Researcher: The target is methylated-DNA--[protein]-cysteine S-methyltransferase from Alphaproteobacteria.

Its sequence is: MEKRDTIIFETVLGNIKVFSIKEVIVLIKFTNKKIINSNSEILNKSKHQIKEYLSGNRNAFNIDIKLDGTKFQKRVWKQLSLIPYGKTISYLALSNILRTSPRAIGNACAKNSLLIIIPCHRVISVKGKLTGFSAIGGIKTKEKLLQIEATKI

The starting minibinder is: MSEAERLVRMIERAPRERDYDWSVTVEALARLAEISRREGMPESARRMLRRNPDVLRAFRGMQ

Modeller: Every structure here is predicted, and every outcome is computed from those structures rather than measured.

Researcher: The first round is S23W. In the binder's helix 2, S23 hydrogen-bonds to the backbone of target S90. What does tryptophan do there?

Modeller: It is predicted to destabilize the complex, and no reliable binding arrangement emerges. Tryptophan removes the hydroxyl and is probably too bulky so near the target's backbone. The starting design stays as the reference, the best so far, on which each round builds.

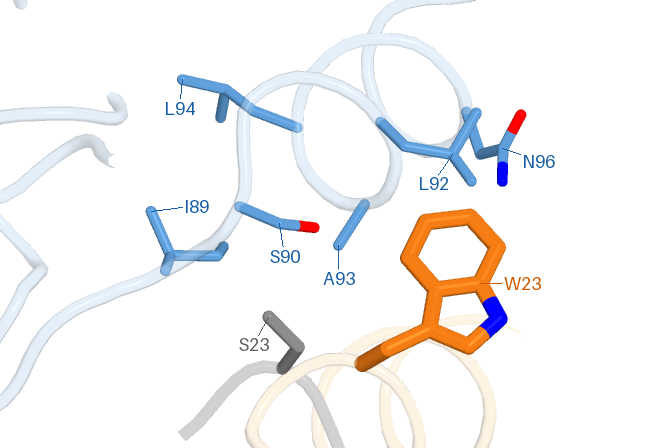
S23W laid onto the reference pose, with the old side chain gray, the new one orange, and target residues including S90 and A93 blue. The close-ups each come from a single predicted structure, whose polar contacts are dashed; the text follows the consensus of the predictions, so the two can differ.

Researcher: What about G61S, in helix 4? The glycine's backbone hydrogen-bonds to target Q79.

Modeller: The prediction is a less stable complex, with the binder's position uncertain. Serine could make the same backbone bond, so the trouble may be limited room or a conformation that favors glycine.

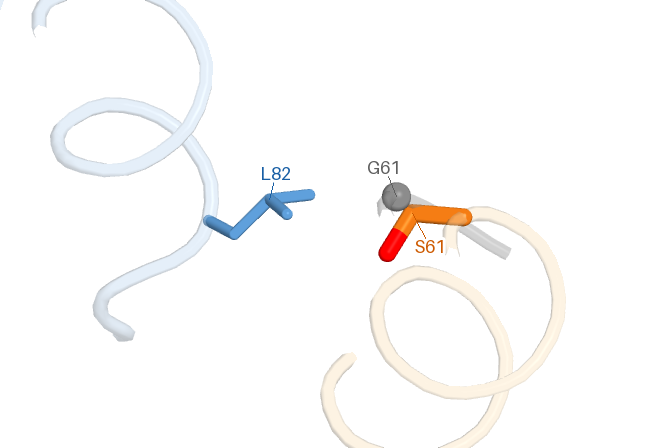
G61S beside target L82.

Researcher: Next, S23D and M41L come together. S23 has its bond to target S90, while M41, in a binder loop, makes no lasting target contact.

Modeller: The pair is predicted to destabilize the complex, leaving no clear pose. Aspartate cannot donate a hydrogen bond as serine can, which may matter, but this round doesn't separate the mutations.

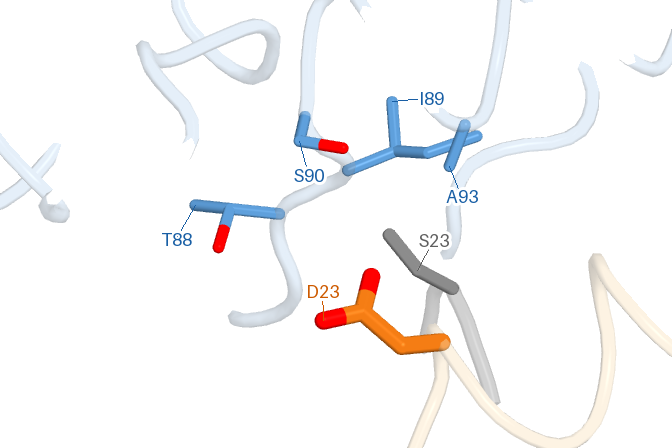
S23D near target T88, I89, S90 and A93.

Researcher: And A58G? That helix 4 alanine only grazes target L82.

Modeller: Glycine is expected to destabilize the complex, and the binder cannot be placed reliably. So faint a contact explains little; glycine's flexibility may loosen the helix.

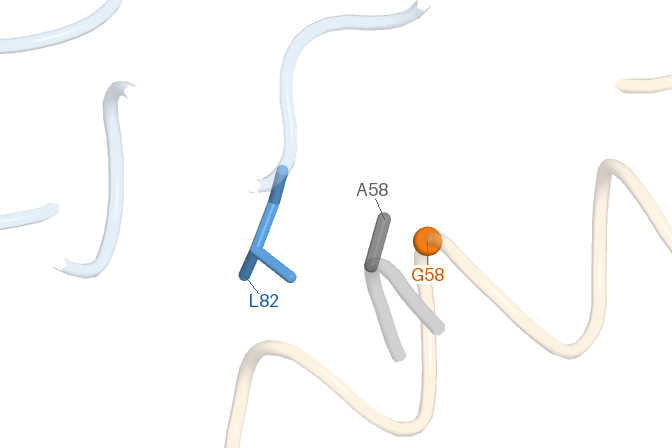
A58G laid onto the reference pose, beside target L82.

Researcher: P15L replaces a helix 1 proline that has no consistent contact with the target. How does it fare?

Modeller: It is predicted to stabilize the complex and joins the reference. Leucine makes no consistent contact either, but the nearby binder loop engages differently. The backbone of D19 now bonds to target K87, and Y20 trades packing against K87 for a backbone-to-backbone bond with target T88. Removing proline may let that loop settle against the target.

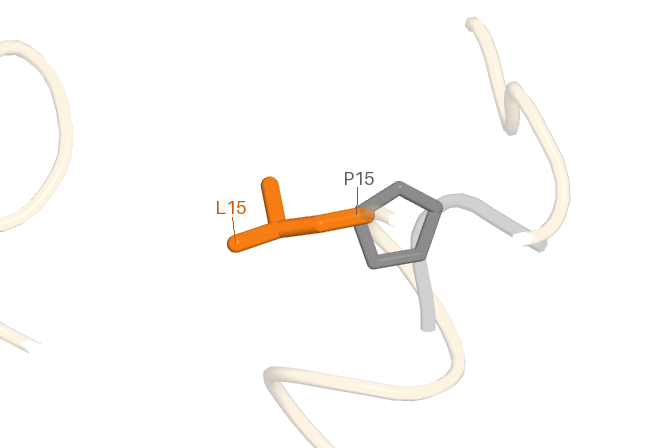
P15L, with no target residue close enough to draw.

Researcher: Then come E27L and R57F. Binder E27, in helix 2, rests against target A93, and R57, in helix 4, brushes target L82.

Modeller: Predicted stability is essentially unchanged, so the reference stays. The binder adopts another pose, with L27 against target Q79, L82 and I83, and F57 without a regular partner. The leucine may favor that more hydrophobic patch, for no net gain.

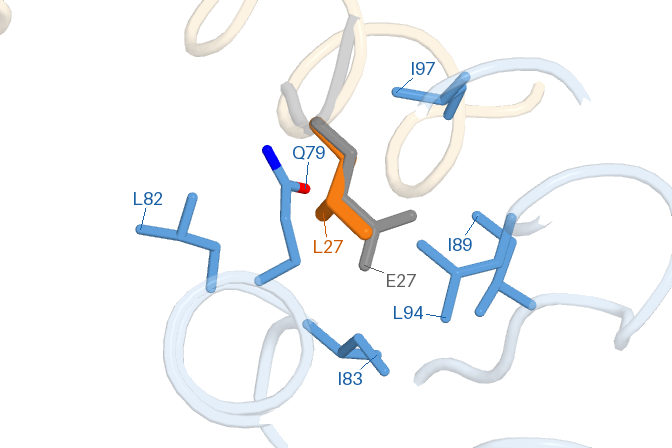
E27L with the old binder laid onto the new pose, near target Q79, L82 and I83.

Researcher: What does A58K do to the alanine's light contact with target L82?

Modeller: This mutation is predicted to destabilize the complex greatly, and it gives no dependable pose. A long, charged side chain may be hard to accommodate beside that leucine.

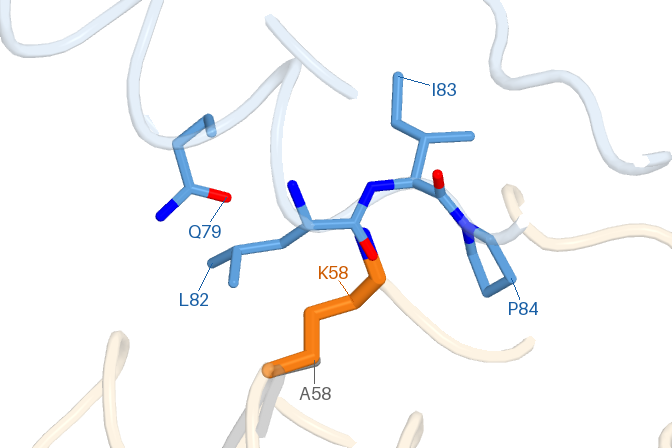
A58K laid onto the reference pose, near target Q79, L82, I83 and P84.

Researcher: Consider V26P with D54A. In helix 2, V26 packs against target I89 and I97; in helix 4, D54 lies against target P84.

Modeller: A large destabilization is predicted, with no settled placement. Proline inside a helix is the natural suspect, since it breaks backbone hydrogen bonding, though shortening D54 could also contribute.

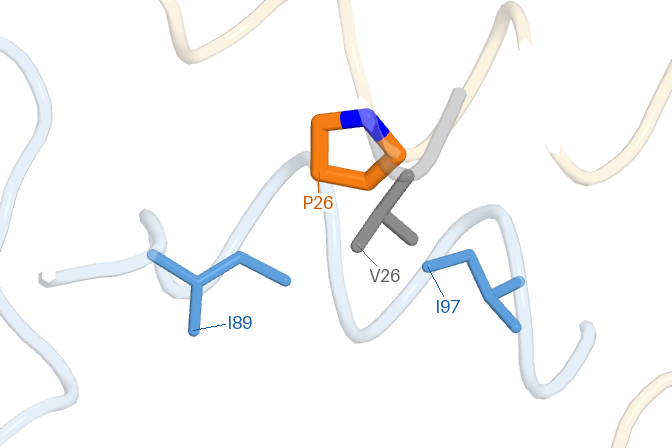
V26P laid onto the reference pose, beside target I89 and I97.

Researcher: How about Y20W and D54W? The binder's Y20 pairs its backbone with that of target T88, and D54 contacts target P84.

Modeller: Together they are predicted to destabilize the complex severely, and the pose becomes unreliable. Tryptophan could keep the backbone bond, so crowding by one or both large rings seems a likelier cause.

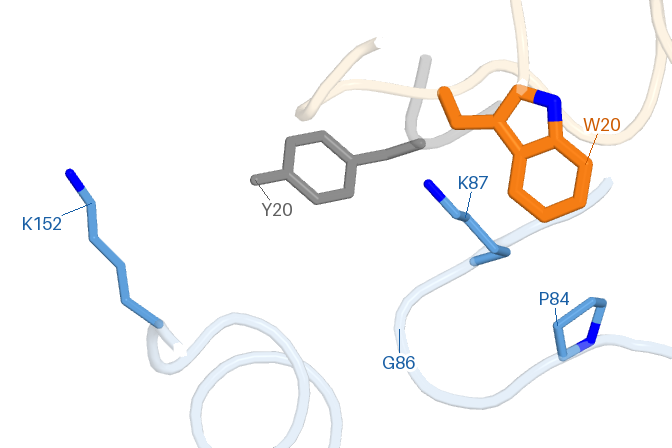
Y20W near target P84, G86, K87 and K152.

Researcher: Now Y20W comes with R57E. Y20 has that bond to target T88, and R57 just reaches target L82.

Modeller: The modelled complex is much less stable, again without a clear pose. Y20W is common to both rounds but never appears alone, and reversing the charge at binder position 57 may carry its own cost.

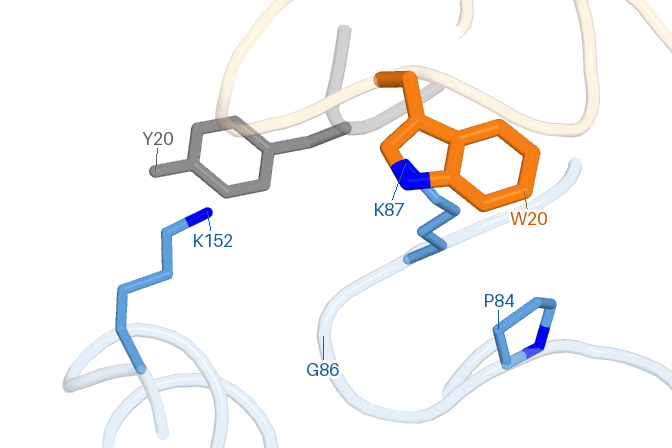
Y20W laid onto the reference pose, near target P84, G86 and K87.

Researcher: What of G61I? In this reference, the glycine lightly touches target Q79 and L82.

Modeller: Isoleucine is predicted to destabilize the complex sharply, and the binder finds no convincing position. As with serine, the inference is that this part of helix 4 has little room for a side chain.

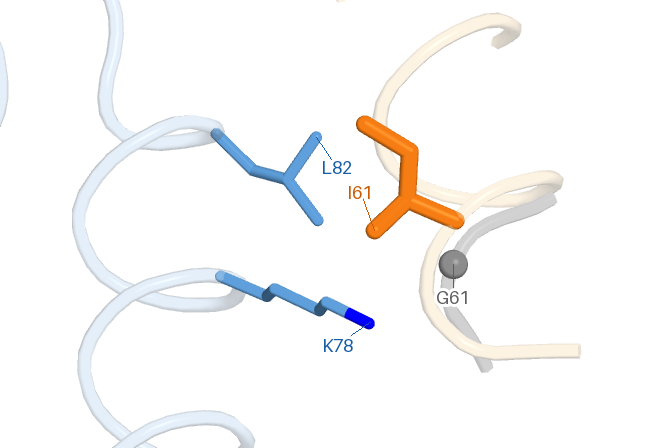
G61I laid onto the reference pose, beside target K78 and L82.

Researcher: D19P alters the binder loop residue whose backbone bonds to target K87. What follows?

Modeller: It is predicted to stabilize the complex greatly, so the reference now carries P15L and D19P. Proline keeps the same bond, and the contacts alone don't explain the gain. Its ring may hold the loop in a shape suited to binding, reducing the cost of ordering it.

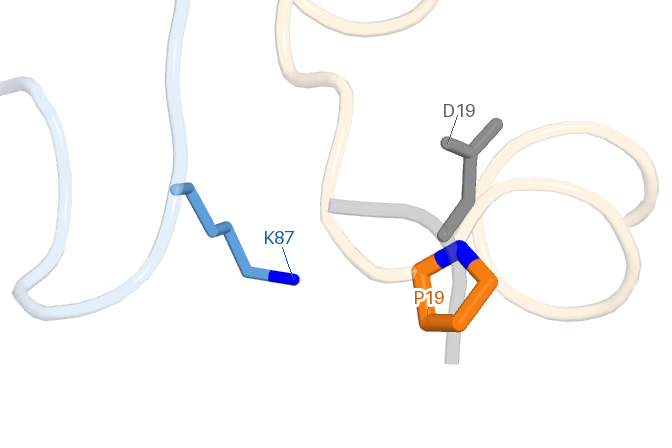
D19P beside target K87.

Researcher: Next are S23Y and V26L. The serine bonds to the backbone of target S90, and the valine sits against target I89.

Modeller: The computed result is a strongly destabilized complex with no trustworthy pose. Both mutations enlarge the same face of helix 2, and either might push it away from the target.

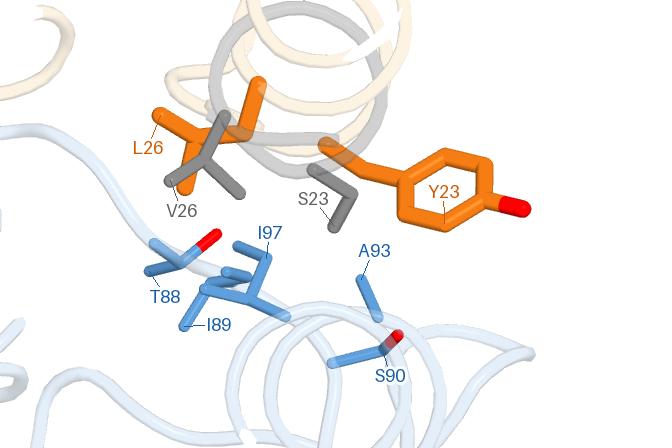
S23Y and V26L near target I89, S90, A93 and I97.

Researcher: And S23Y with E27Y? Alongside the serine's bond to target S90, binder E27 contacts target A93 and hydrogen-bonds to target N96.

Modeller: These are also predicted to destabilize the complex greatly, leaving its arrangement unresolved. Two aromatic rings probably fit poorly where smaller polar groups make hydrogen bonds, although the effect of E27Y itself is unknown.

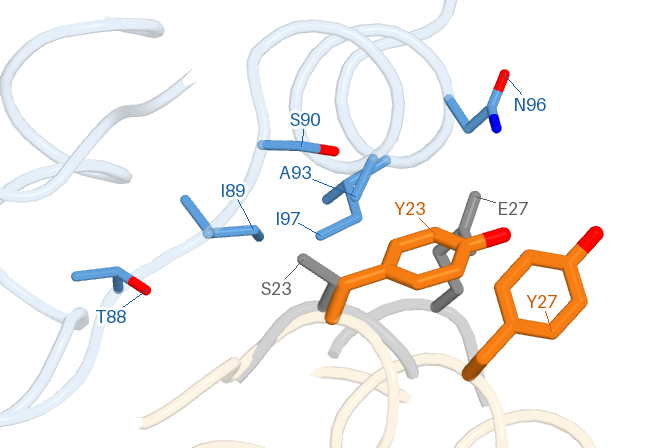
S23Y and E27Y near target S90, A93 and N96.

Researcher: What happens with W22Q and R57V? In helix 2, W22 nestles against target I83, P84, K87 and I89 and shares a backbone bond with target T88. R57 now leans on target L82.

Modeller: Predicted stability falls steeply. The binder shifts pose, with Q22 touching target S81 and bonding to its backbone, and V57 against target Q79. Glutamine likely cannot replace the broad nonpolar surface of tryptophan, though R57V may share responsibility.

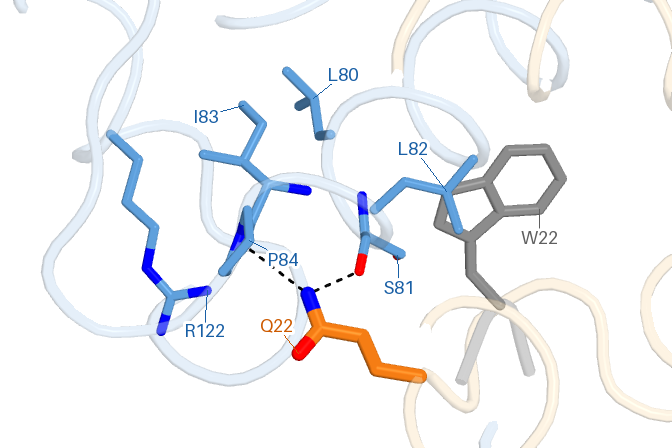
W22Q with the old binder laid onto the new pose, near target S81, I83 and P84.

Researcher: Y20E and S23M change the residues that bond to the backbones of target T88 and S90, respectively. How do they compare?

Modeller: They are expected to destabilize the complex heavily, and no pose is well supported. Losing the small hydroxyl at binder position 23 would fit every replacement there, but Y20E cannot be excluded as a cause.

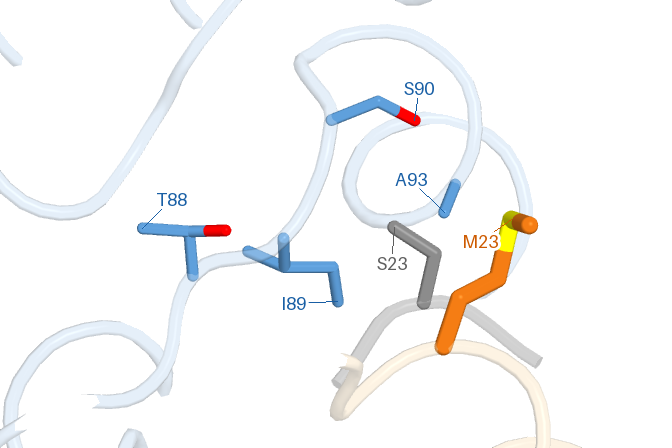
S23M near target T88, I89, S90 and A93.

Researcher: Now take V26A with M41L. V26 contacts target I89, and the loop residue M41 still has no regular target partner.

Modeller: The pair is predicted to stabilize the complex greatly, and both enter the reference. A26 only skims target I89 and I97, and L41 makes no lasting contact. Elsewhere, binder E27 gains packing against target N96, the G61 backbone bonds to target K78, and M62 meets target L82. A smaller residue at 26 may let the helices seat better, but L41 could help through the binder's own fold.

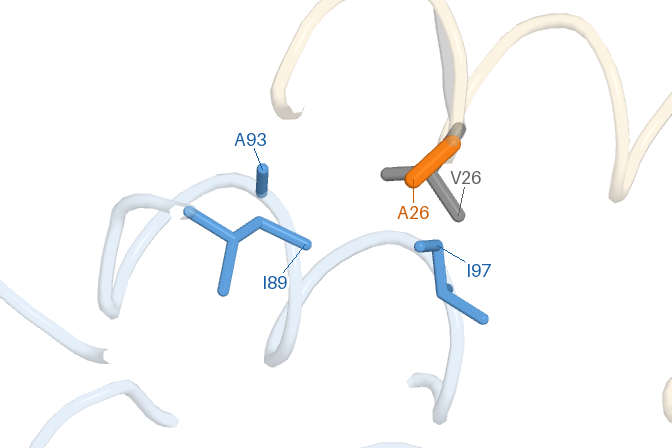
V26A near target I89, A93 and I97.

Researcher: What about A58E, where the alanine still makes marginal contact with target L82?

Modeller: It is predicted to destabilize the complex, so alanine stays. E58 hydrogen-bonds to target Q79 and packs against L82, but binder W22 loses its packing with target I83 and I89, and G61 loses its bond to target K78. The longer side chain seems to gain local contacts by disturbing more valuable ones.

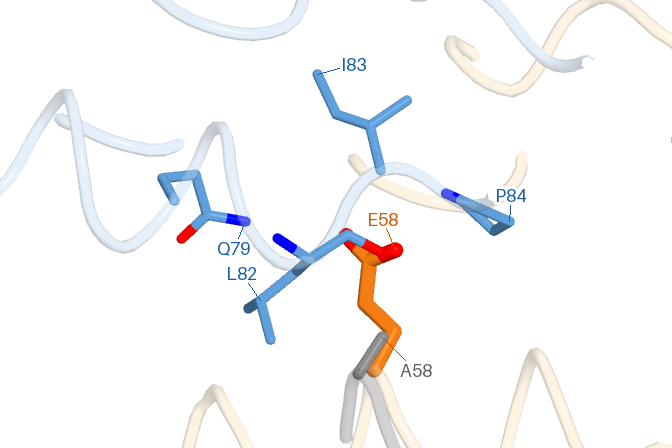
A58E near target Q79, L82, I83 and P84.

Researcher: Which variant ranks highest overall?

Modeller: The one with P15L, D19P, V26A and M41L, which has a confidently modelled interface and is predicted to form a far more stable complex than the start.

Its sequence is: MSEAERLVRMIERALRERPYDWSVTAEALARLAEISRREGLPESARRMLRRNPDVLRAFRGMQ

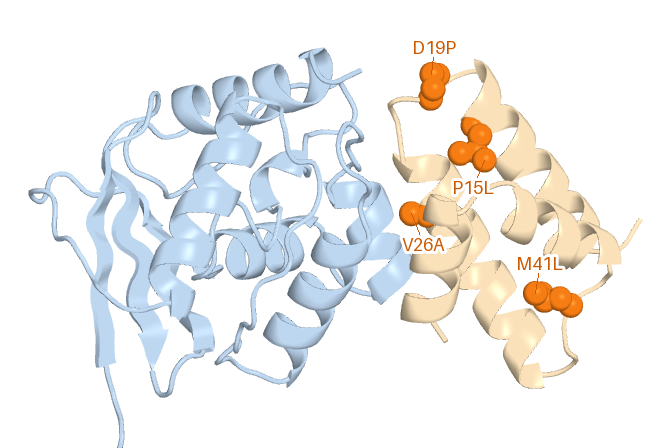
The whole final complex, target pale blue and binder pale orange, with side chains that differ from the start as orange spheres.

Researcher: So what does this target want from a binder?

Modeller: The predictions favor a binder that pairs with the target's loop. The backbones of binder P19, Y20 and W22 bond to target K87 and T88, and a small serine at 23 bonds to the backbone of target S90. A large aromatic, W22, covers target I83, P84, K87 and I89. Proline is favored at 19 and leucine over proline at 15, probably because they shape the binder's loop.

Along the target's helix, binder E27 bonds to N96 and packs against A93, N96 and I97, while binder A30 also meets I97. Just beyond, binder E34 forms a salt bridge with target R99. Alanine is favored at 26, at least alongside L41. In helix 4, D54 rests on target P84, R57 bonds to the backbone of target S81, G61 bonds to target K78, and M62 covers target L82. Binder positions 30, 34 and 62 are never varied, so their preferences remain open.

The predictions favor keeping serine at 23, alanine at 58 and glycine at 61. From paired mutations only, they also argue against replacing Y20, W22 or D54, and against proline or extra bulk at 26.